The starting design is a nanobody directed at a bacterial carrier domain-containing protein.

Target sequence: MITERLKKVILGELNLDDYYFQDSTTANLVPGWDSLKHIAILASIEKEYGIRFKSLEVIRLKNLGQLQELVARKVEEESERKGE

Starting nanobody: ELQLVESGGGLVQAGGSLTVSCAASGDISWFDRMGWSRQAPGKERELVAEIYVDGRIKYADTVKGRFTISRDNAKNTLYLQMNSLKPEDTAMYYCAAGVFFLGSETEHWGQGTQVTVSG

Predicted complex (target, then binder):
């Protein structure tokens, strides 16, 4: 399930007012989501959540649900690293 | 739109060396793969060398031991060092990149740079 937080970041980069996102959504179904915009979206997610992606983690993602799962995992990892 | 621009082609004698370069307009650290293909007049385009994001490198059998592919992520540039050049290496050399993004894939090509090997 894509969170409203993640949806808002994506819509902002794509300059869309709204879009119906599902876990199965792929980039080619979403207006404006090309390869350059994808890089910008990833950077905006990193900034919003305070996380850092590795290229291998990202290129394996097949849909938006997997992106949401990766974001959640990276946030948990960052929280554990900073849990002092 | 992602742009790929090749340079460094030219005329070189057989046995000589030449380096061709490919400058990308985007951050190549996110590309799944980048590579070089070549096409001689009247022939099909053939893969010459390819480097993947995980560091794997593939070469065509016809160029192994003579050509070296490399990339400089800081400069967003792909290179092909060509040594021991032969007349049969004469071709238009094209830079290509594959980008996977969220279940989609796009392939991007440059305009090409001509390499001519005389002798």
């Amino acid at each position: 399930m894509i969170t409203e937080r993640l949806k808002k970041v994506i819509l902002g980069e794509l300059n869309l007012d709204d879009y119906y996102f599902q876990d199965s959504t792929t980039a080619n179904l979403v207006p404006g989501w090309d390869s350059l915009k994808h890089i910008a979206i990833l950077a905006s997610i990193e900034k919003e959540y305070g996380i850092r992606f590795k290229s291998l983690e990202v290129i394996r993602l097949k849909n938006l649900g997997q992106l949401q799962e990766l974001v959640a995992r990276k946030v948990e990892e960052e929280s554990e690293r900073k849990g002092e | 739109e992602l742009q790929l621009v090749e340079s460094g082609g030219g005329l070189v004698q057989a046995g000589g060396s030449l380096t061709v370069s490919c400058a990308a307009s985007g951050d190549i650290s996110w590309f799944d793969r980048m590579g070089w293909s070549r096409q001689a007049p009247g022939k099909e385009r053939e893969l010459v060398a390819e480097i993947y994001v995980d560091g794997r490198i593939k070469y065509a059998d016809t160029v192994k031991g003579r050509f070296t592919i490399s990339r400089d992520n800081a400069k967003n540039t792909l290179y092909l060092q060509m040594n021991s050049l032969k007349p049969e290496d004469t071709a238009m050399y094209y830079c290509a990149a594959g980008v996977f993004f969220l279940g989609s894939e796009t392939e991007h090509w440059g305009q090409g740079t001509q390499v001519t090997v005389s002798g």

Residues are numbered sequentially along each chain, not by an antibody scheme. In the binder's CDR1 loop, Trp30 rests on a hydrophobic patch that includes target Ile39, Leu42, Phe53 and Val58, while Val53 of CDR2 meets target Ile59. From CDR3, Phe101 and Leu102 settle around target Ala27 and Trp33, and the loop makes backbone hydrogen bonds to the target. All structures and binding effects here are computed predictions, not laboratory measurements.

Problem: Binder Ser29 hydrogen-bonds through its backbone to target Ser55. What does Ser29Arg do?

Solution: It is predicted to strengthen binding, and the mutant becomes the current lead. Arg29 keeps the backbone bond without adding a steady contact. Elsewhere, binder Leu102 trades target Leu64 for His38 and Leu61, and binder Gly103 loses its bond to target Leu61. These shifts do not clearly explain the gain.

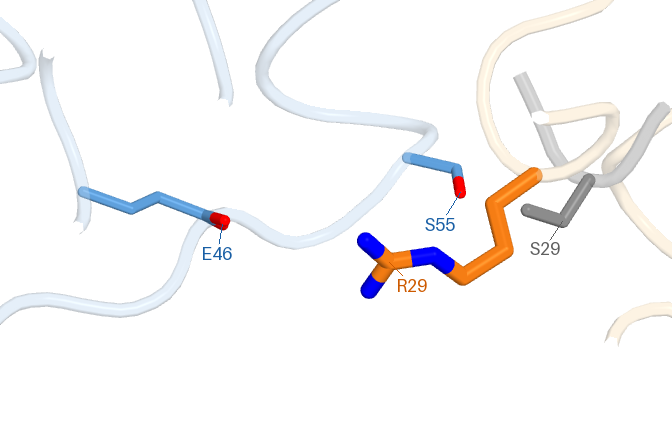
Ser29Arg beside target Glu46 and Ser55, with the old side chain gray, the new one orange and target residues blue. These views use one predicted model apiece and draw its polar contacts as dashes; a bond that most other predictions lack is treated as absent in the text.

Problem: Binder Val99 touches target Ser35, and binder Leu102 nestles among target Ala27, Trp33, His38, Leu61, Asn63 and Leu67. How do Val99Tyr and Leu102Trp fare together?

Solution: Predicted affinity falls sharply, and the current lead stays. The mutant cannot be placed reliably on the target. One or both aromatic rings may be too bulky, but their effects cannot be separated.

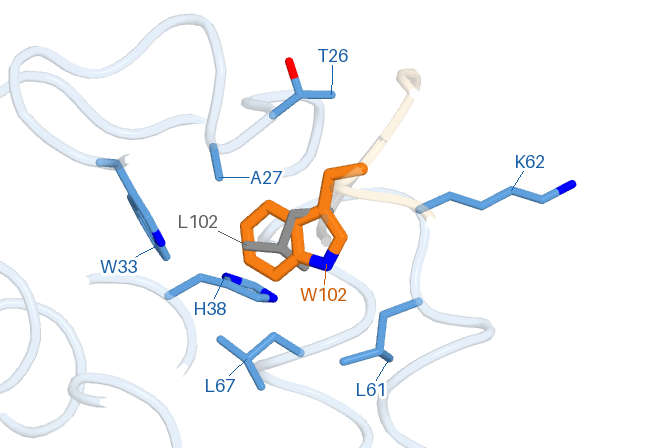
Leu102Trp among target residues including Ala27, Trp33, His38 and Leu61.

Problem: Binder Trp30 covers the hydrophobic patch plus target Lys54 and Ser55, while binder Asp32 only grazes target Ile59. What follows from Trp30Phe with Asp32Tyr?

Solution: The pair brings a predicted gain and is carried forward. Phe30 keeps the four hydrophobic partners, Tyr32 lies against target Ile59, and binder Leu2 reaches target Leu36. Binder Arg29 now forms a salt bridge with target Glu46 and leans on target Arg52. The smaller ring may leave room for the arginine, though neither edit can be credited alone.

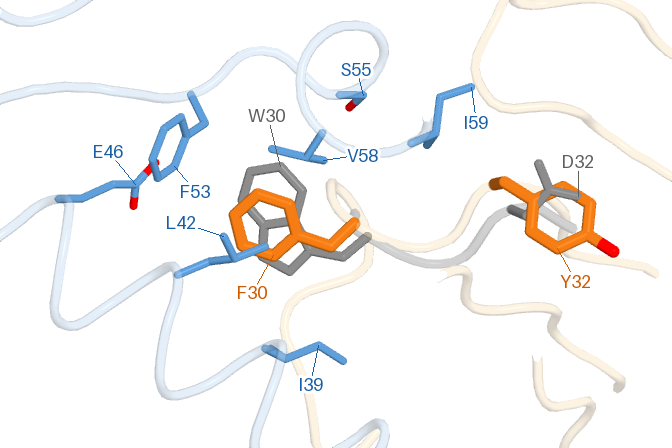
Trp30Phe and Asp32Tyr with target Ile39, Leu42, Glu46, Phe53 and Ile59.

Problem: Binder Arg29 pairs with target Glu46, lies against the like-charged target Arg52 and hydrogen-bonds to the backbone of target Phe53. What happens with Arg29Ser?

Solution: Binding is predicted to weaken, so arginine stays. Ser29 retains only the backbone bond to target Ser55. It is too short to replace the salt bridge or the bond to target Phe53, and hydrogen bonds regained in CDR3 apparently do not compensate.

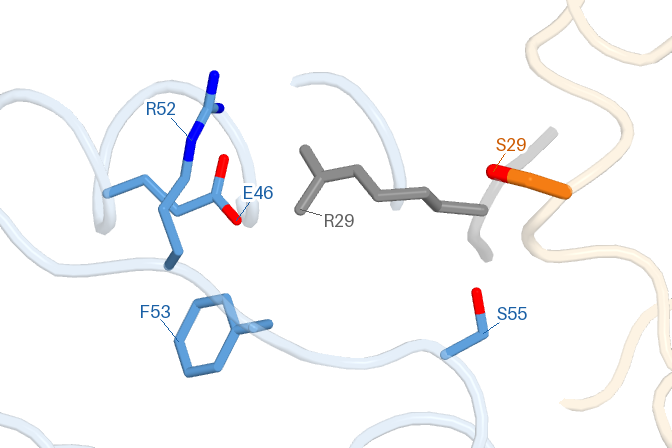
Arg29Ser near target Glu46, Arg52, Phe53 and Ser55.

Problem: Binder Ser104 makes only glancing contact with target Asn28. What is the effect of Ser104Leu?

Solution: Predicted affinity is about level, and the edit is not kept. Leu104 rests against target Asn28, and binder Leu102 adds a backbone bond to target Leu61. Laying a hydrophobic side chain on a polar amide probably offers little.

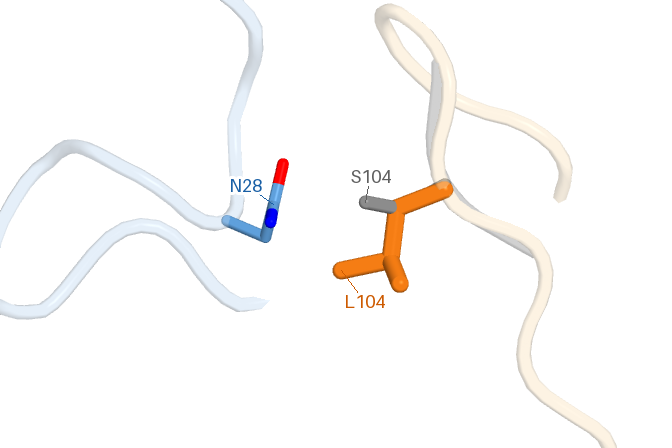
Ser104Leu next to target Asn28.

Problem: Binder Leu102 bonds backbone to backbone with target Ala27 and fills a pocket whose lining includes target Trp33, Leu61, Leu64 and Leu67. How does Leu102Ser compare?

Solution: There is little predicted change, and the current lead keeps leucine. Ser102 gives up the pocket but hydrogen-bonds to the backbones of target Ala27 and Asn28. Binder Phe101 gains target Asn28 and binder His108 gains target Ser35, while binder Gly103 loses its bond to target Lys62. In this setting, the new contacts may offset those lost.

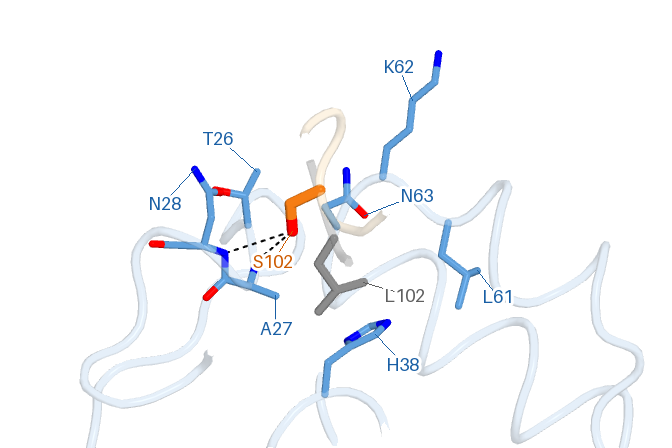
Leu102Ser with target Ala27, Asn28, His38 and Leu61.

Problem: Binder Tyr32 lies on target Ile59, and binder Phe101 contacts target Ala27, Trp33, Asp34, Ser35 and His38. What comes of Tyr32Leu with Phe101Tyr?

Solution: Predicted binding holds roughly steady, and neither edit is adopted. Tyr101 keeps the same partners, while Leu32 scarcely reaches target Ile59. This suggests that the added hydroxyl fits here and that packing by Tyr32 contributes little, although opposing effects could cancel.

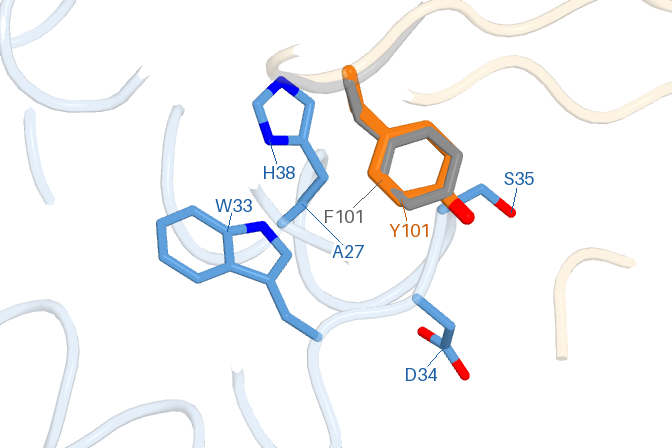
Phe101Tyr against target Ala27, Trp33, Asp34, Ser35 and His38.

Problem: Binder Tyr32 still rests on target Ile59, and binder Phe100 just brushes target His38 and Ile59. What do Tyr32Arg and Phe100Pro do?

Solution: Predicted affinity rises, making this mutant the current lead. Arg32 hydrogen-bonds to the backbone of target Ile59, and Pro100 sits against the same residue. Proline restricts backbone motion, so it may also hold CDR3 in a suitable shape. This mutant alone cannot divide the credit.

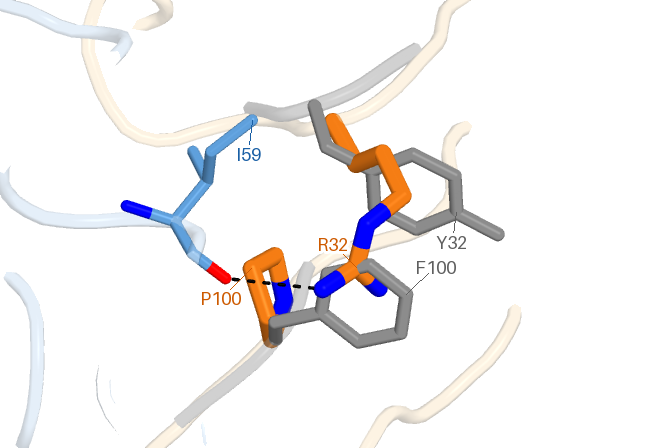
Phe100Pro and Tyr32Arg around target Ile59.

Problem: Binder Phe30 touches target Ile39, Leu42, Phe53 and Val58. How does the design respond to Phe30Leu?

Solution: The predicted loss is large, and phenylalanine remains. Leu30 reaches target Ile39 and Leu42 but misses Phe53 and Val58, and binder Arg29 loses its salt bridge. Leucine is hydrophobic too, but it seems unable to span this patch as a broad aromatic ring does.

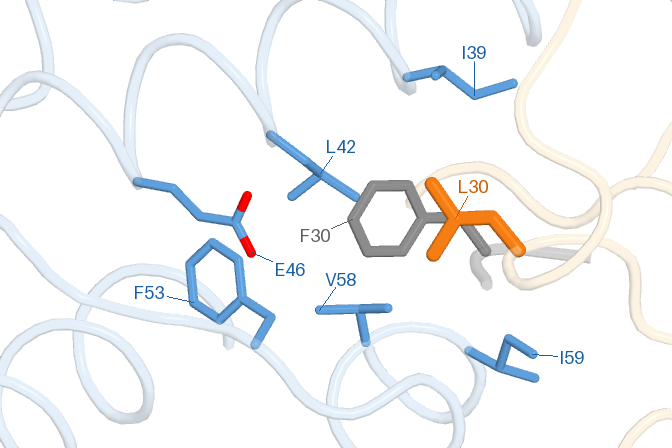
Phe30Leu facing target Ile39, Leu42, Phe53 and Val58.

Problem: Binder Gly103 shares a backbone hydrogen bond with target Lys62, and binder His108 hydrogen-bonds to target Ser35. What results from Gly103Gln with His108Tyr?

Solution: The pair is predicted to weaken binding greatly and is dropped. No dependable bound arrangement emerges. Glycine may permit a close approach or a backbone turn that glutamine cannot, but replacing the histidine could also be responsible.

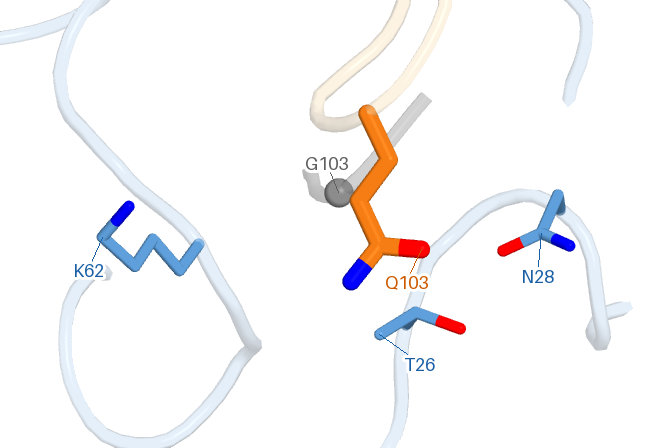
Gly103Gln near target Thr26, Asn28 and Lys62.

Problem: Binder Val99 sits against target Ser35 and Ile39, while binder Gly103 bonds to target Lys62. What about Val99Asn with Gly103Asp?

Solution: Predicted affinity falls steeply, leaving the current lead in place. The modelled complex is too uncertain to show contacts. Asparagine may suit the nonpolar target Ile39 poorly, and aspartate adds bulk and charge where two backbones meet. Either could account for the loss.

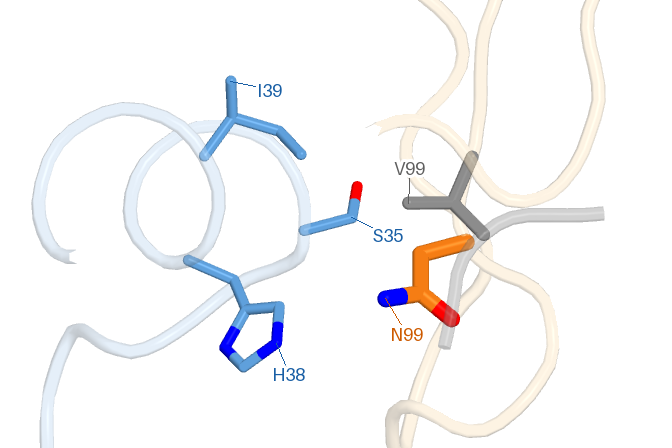
Val99Asn beside target Ser35, His38 and Ile39.

Problem: Binder Val53 contacts target Ser55, Leu56 and Ile59, and binder Phe101 occupies its site by target Trp33 and His38. How do Val53Ile and Phe101Tyr perform?

Solution: Together they give a predicted loss, and neither is kept. Ile53 no longer touches target Leu56, whereas Tyr101 keeps all of phenylalanine's partners. Tyrosine appeared earlier in a neutral pair, so suspicion leans toward the larger isoleucine, but neither edit is tested alone.

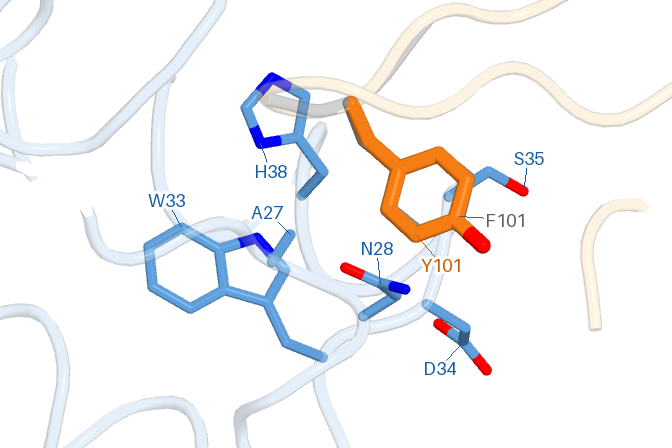
Phe101Tyr with target Ala27, Asn28, Trp33 and His38.

Problem: Binder Gly98 has no lasting contact with the target. What does Gly98Leu change?

Solution: Binding is predicted to strengthen, and the edit joins the current lead. Leu98 makes no lasting target contact either, so the interface contacts do not explain the result. One possibility is that replacing a flexible glycine steadies the base of CDR3.

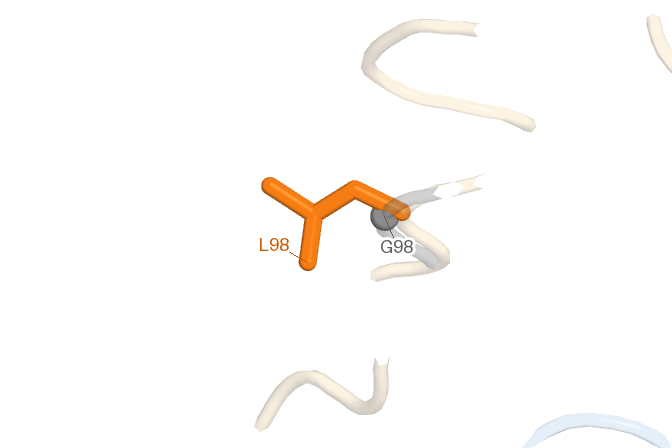
Gly98Leu, with no target residue close enough to be drawn.

Problem: Binder Pro100 rests on target Ile59, and binder Leu102 fills the pocket by target Trp33, His38, Leu61 and Leu67. Where do Pro100Asn and Leu102Glu take the design?

Solution: They cause a large predicted loss and are set aside. Asn100 only skims target His38 and Ile59. Glu102 finds backbone hydrogen bonds at target Ala27 and Asn28 but abandons target Trp33, His38 and Leu67. Binder Arg32 and Gly103 also lose their bonds to the target. Both edits remove nonpolar packing, so both may contribute.

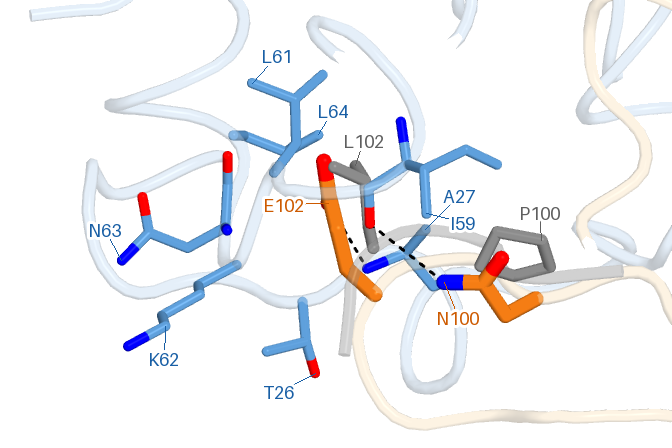
Leu102Glu and Pro100Asn with target Ala27, Ile59, Leu61 and Lys62.

Problem: The side chain of binder Arg29 engages target Glu46, Arg52 and Phe53. What is the result of Arg29Asp?

Solution: Predicted affinity falls a long way, and arginine is retained. Asp29 keeps only the backbone bond to target Ser55, and binder Val53 loses target Ser55 and Leu56. Like serine, aspartate lacks arginine's reach, and its negative charge may additionally be repelled by target Glu46.

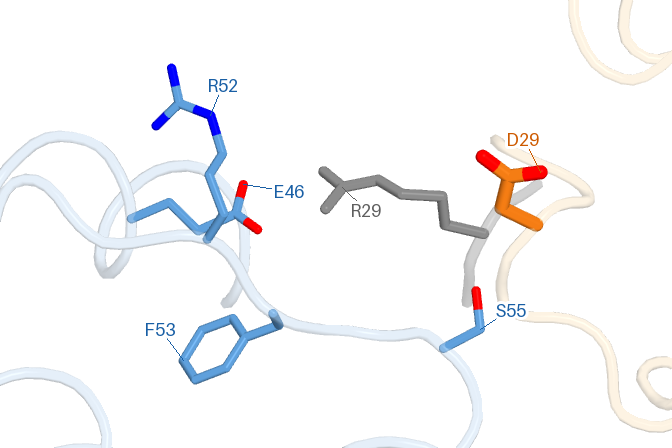
Arg29Asp near target Glu46, Arg52, Phe53 and Ser55.

Problem: Binder Leu102 still fills its pocket and bonds to target Ala27, but the current lead now carries Arg32, Leu98 and Pro100. What does Leu102Ser do here?

Solution: It is predicted to weaken binding severely, so leucine stays. The mutant has no trustworthy placement on the target, although the same edit was neutral earlier. Perhaps the loop with Gly98 and Phe100 could rearrange to find substitute contacts, while a stiffer loop cannot. Tolerance of an edit can depend on the rest of the sequence.

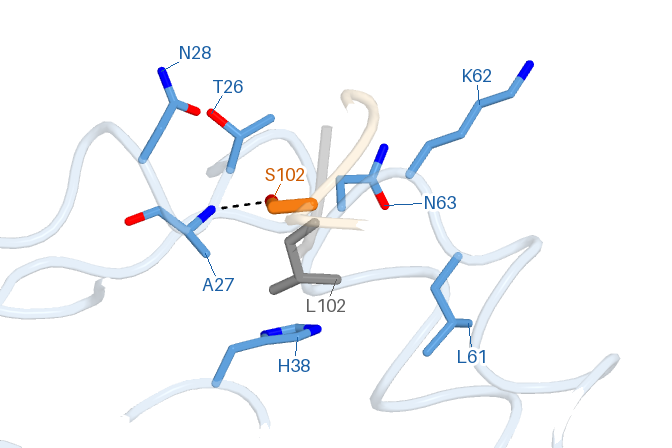
Leu102Ser among target Thr26, Ala27, Asn28, His38 and Leu61.

Problem: Binder Pro100 lies against target Ile59. How does Pro100Phe fare by itself?

Solution: A large predicted loss follows, and proline is kept. Phe100 makes only faint contact with target His38 and Ile59, and binder Arg32 loses its bond to the target backbone. This single edit isolates proline's value in the current lead, which probably comes from loop shape as well as direct packing.

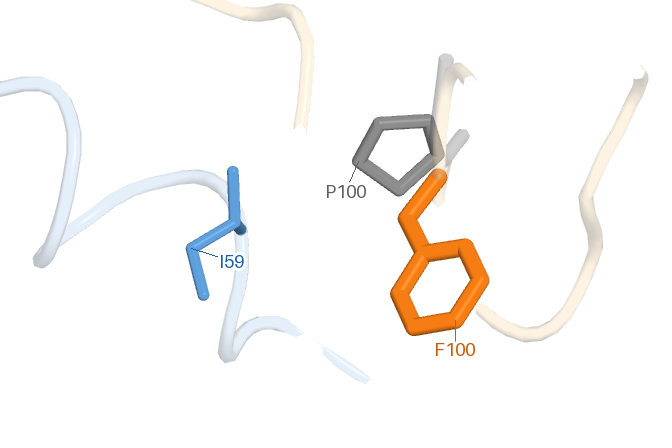
Pro100Phe beside target Ile59.

Problem: Binder Phe30 covers the hydrophobic patch, and binder Arg32 bonds to the backbone of target Ile59. What happens with Phe30Trp and Arg32Asp?

Solution: Predicted affinity is essentially unchanged, and the current lead stands. Trp30 covers the patch and adds target Lys54 and Ser55, while Asp32 hardly meets target Ile59. Binder Arg29 loses its salt bridge but also leaves the like-charged target Arg52. Binder Leu2 gains target Leu36, and binder Gly103 bonds to target Leu61. These exchanges appear to balance.

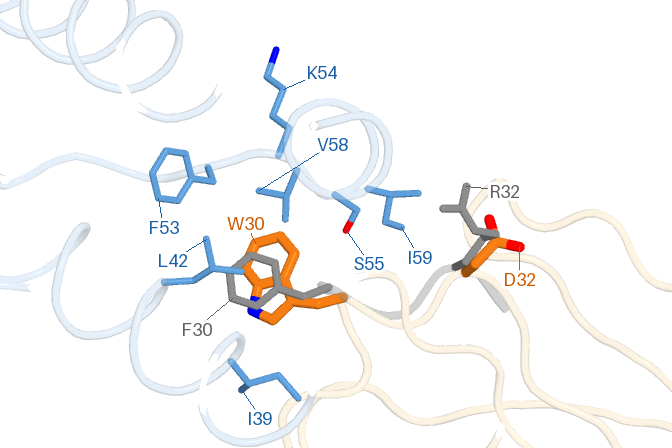
Phe30Trp and Arg32Asp with target Ile39, Leu42, Phe53, Lys54, Ser55 and Ile59.

The best design overall is the lead established by Gly98Leu. It differs from the start by Ser29Arg, Trp30Phe, Asp32Arg, Gly98Leu and Phe100Pro, and it shows a large predicted gain with a confidently modelled interface.

Final nanobody: ELQLVESGGGLVQAGGSLTVSCAASGDIRFFRRMGWSRQAPGKERELVAEIYVDGRIKYADTVKGRFTISRDNAKNTLYLQMNSLKPEDTAMYYCAALVPFLGSETEHWGQGTQVTVSG

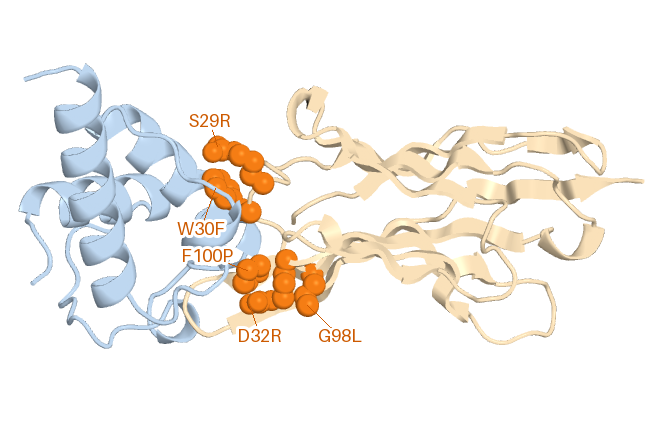
The whole final complex, with the target pale blue, the binder pale orange and side chains that differ from the start as orange spheres.

Against this target, the predictions favor a binder anchored through CDR1 and CDR3. In CDR1, they favor an aromatic ring at position 30 over target Ile39, Leu42, Phe53 and Val58. Phenylalanine serves, and tryptophan is comparable when paired with binder Asp32. At binder position 29 they prefer a long, positive arginine able to reach target Glu46, while position 32 appears more permissive.

In CDR3, they favor proline at 100 against target Ile59, leucine at 102 in the pocket by target Trp33, and leucine at 98 despite its lack of steady target contact. Binder position 101 makes broad contact as an aromatic residue, the only kind tried there.

The predictions argue against serine or aspartate at binder position 29, leucine at 30, phenylalanine at 100, and a polar residue at 102 in the final loop. Binder Val53, Val99, Gly103 and His108 are also best retained, though that advice rests only on paired edits.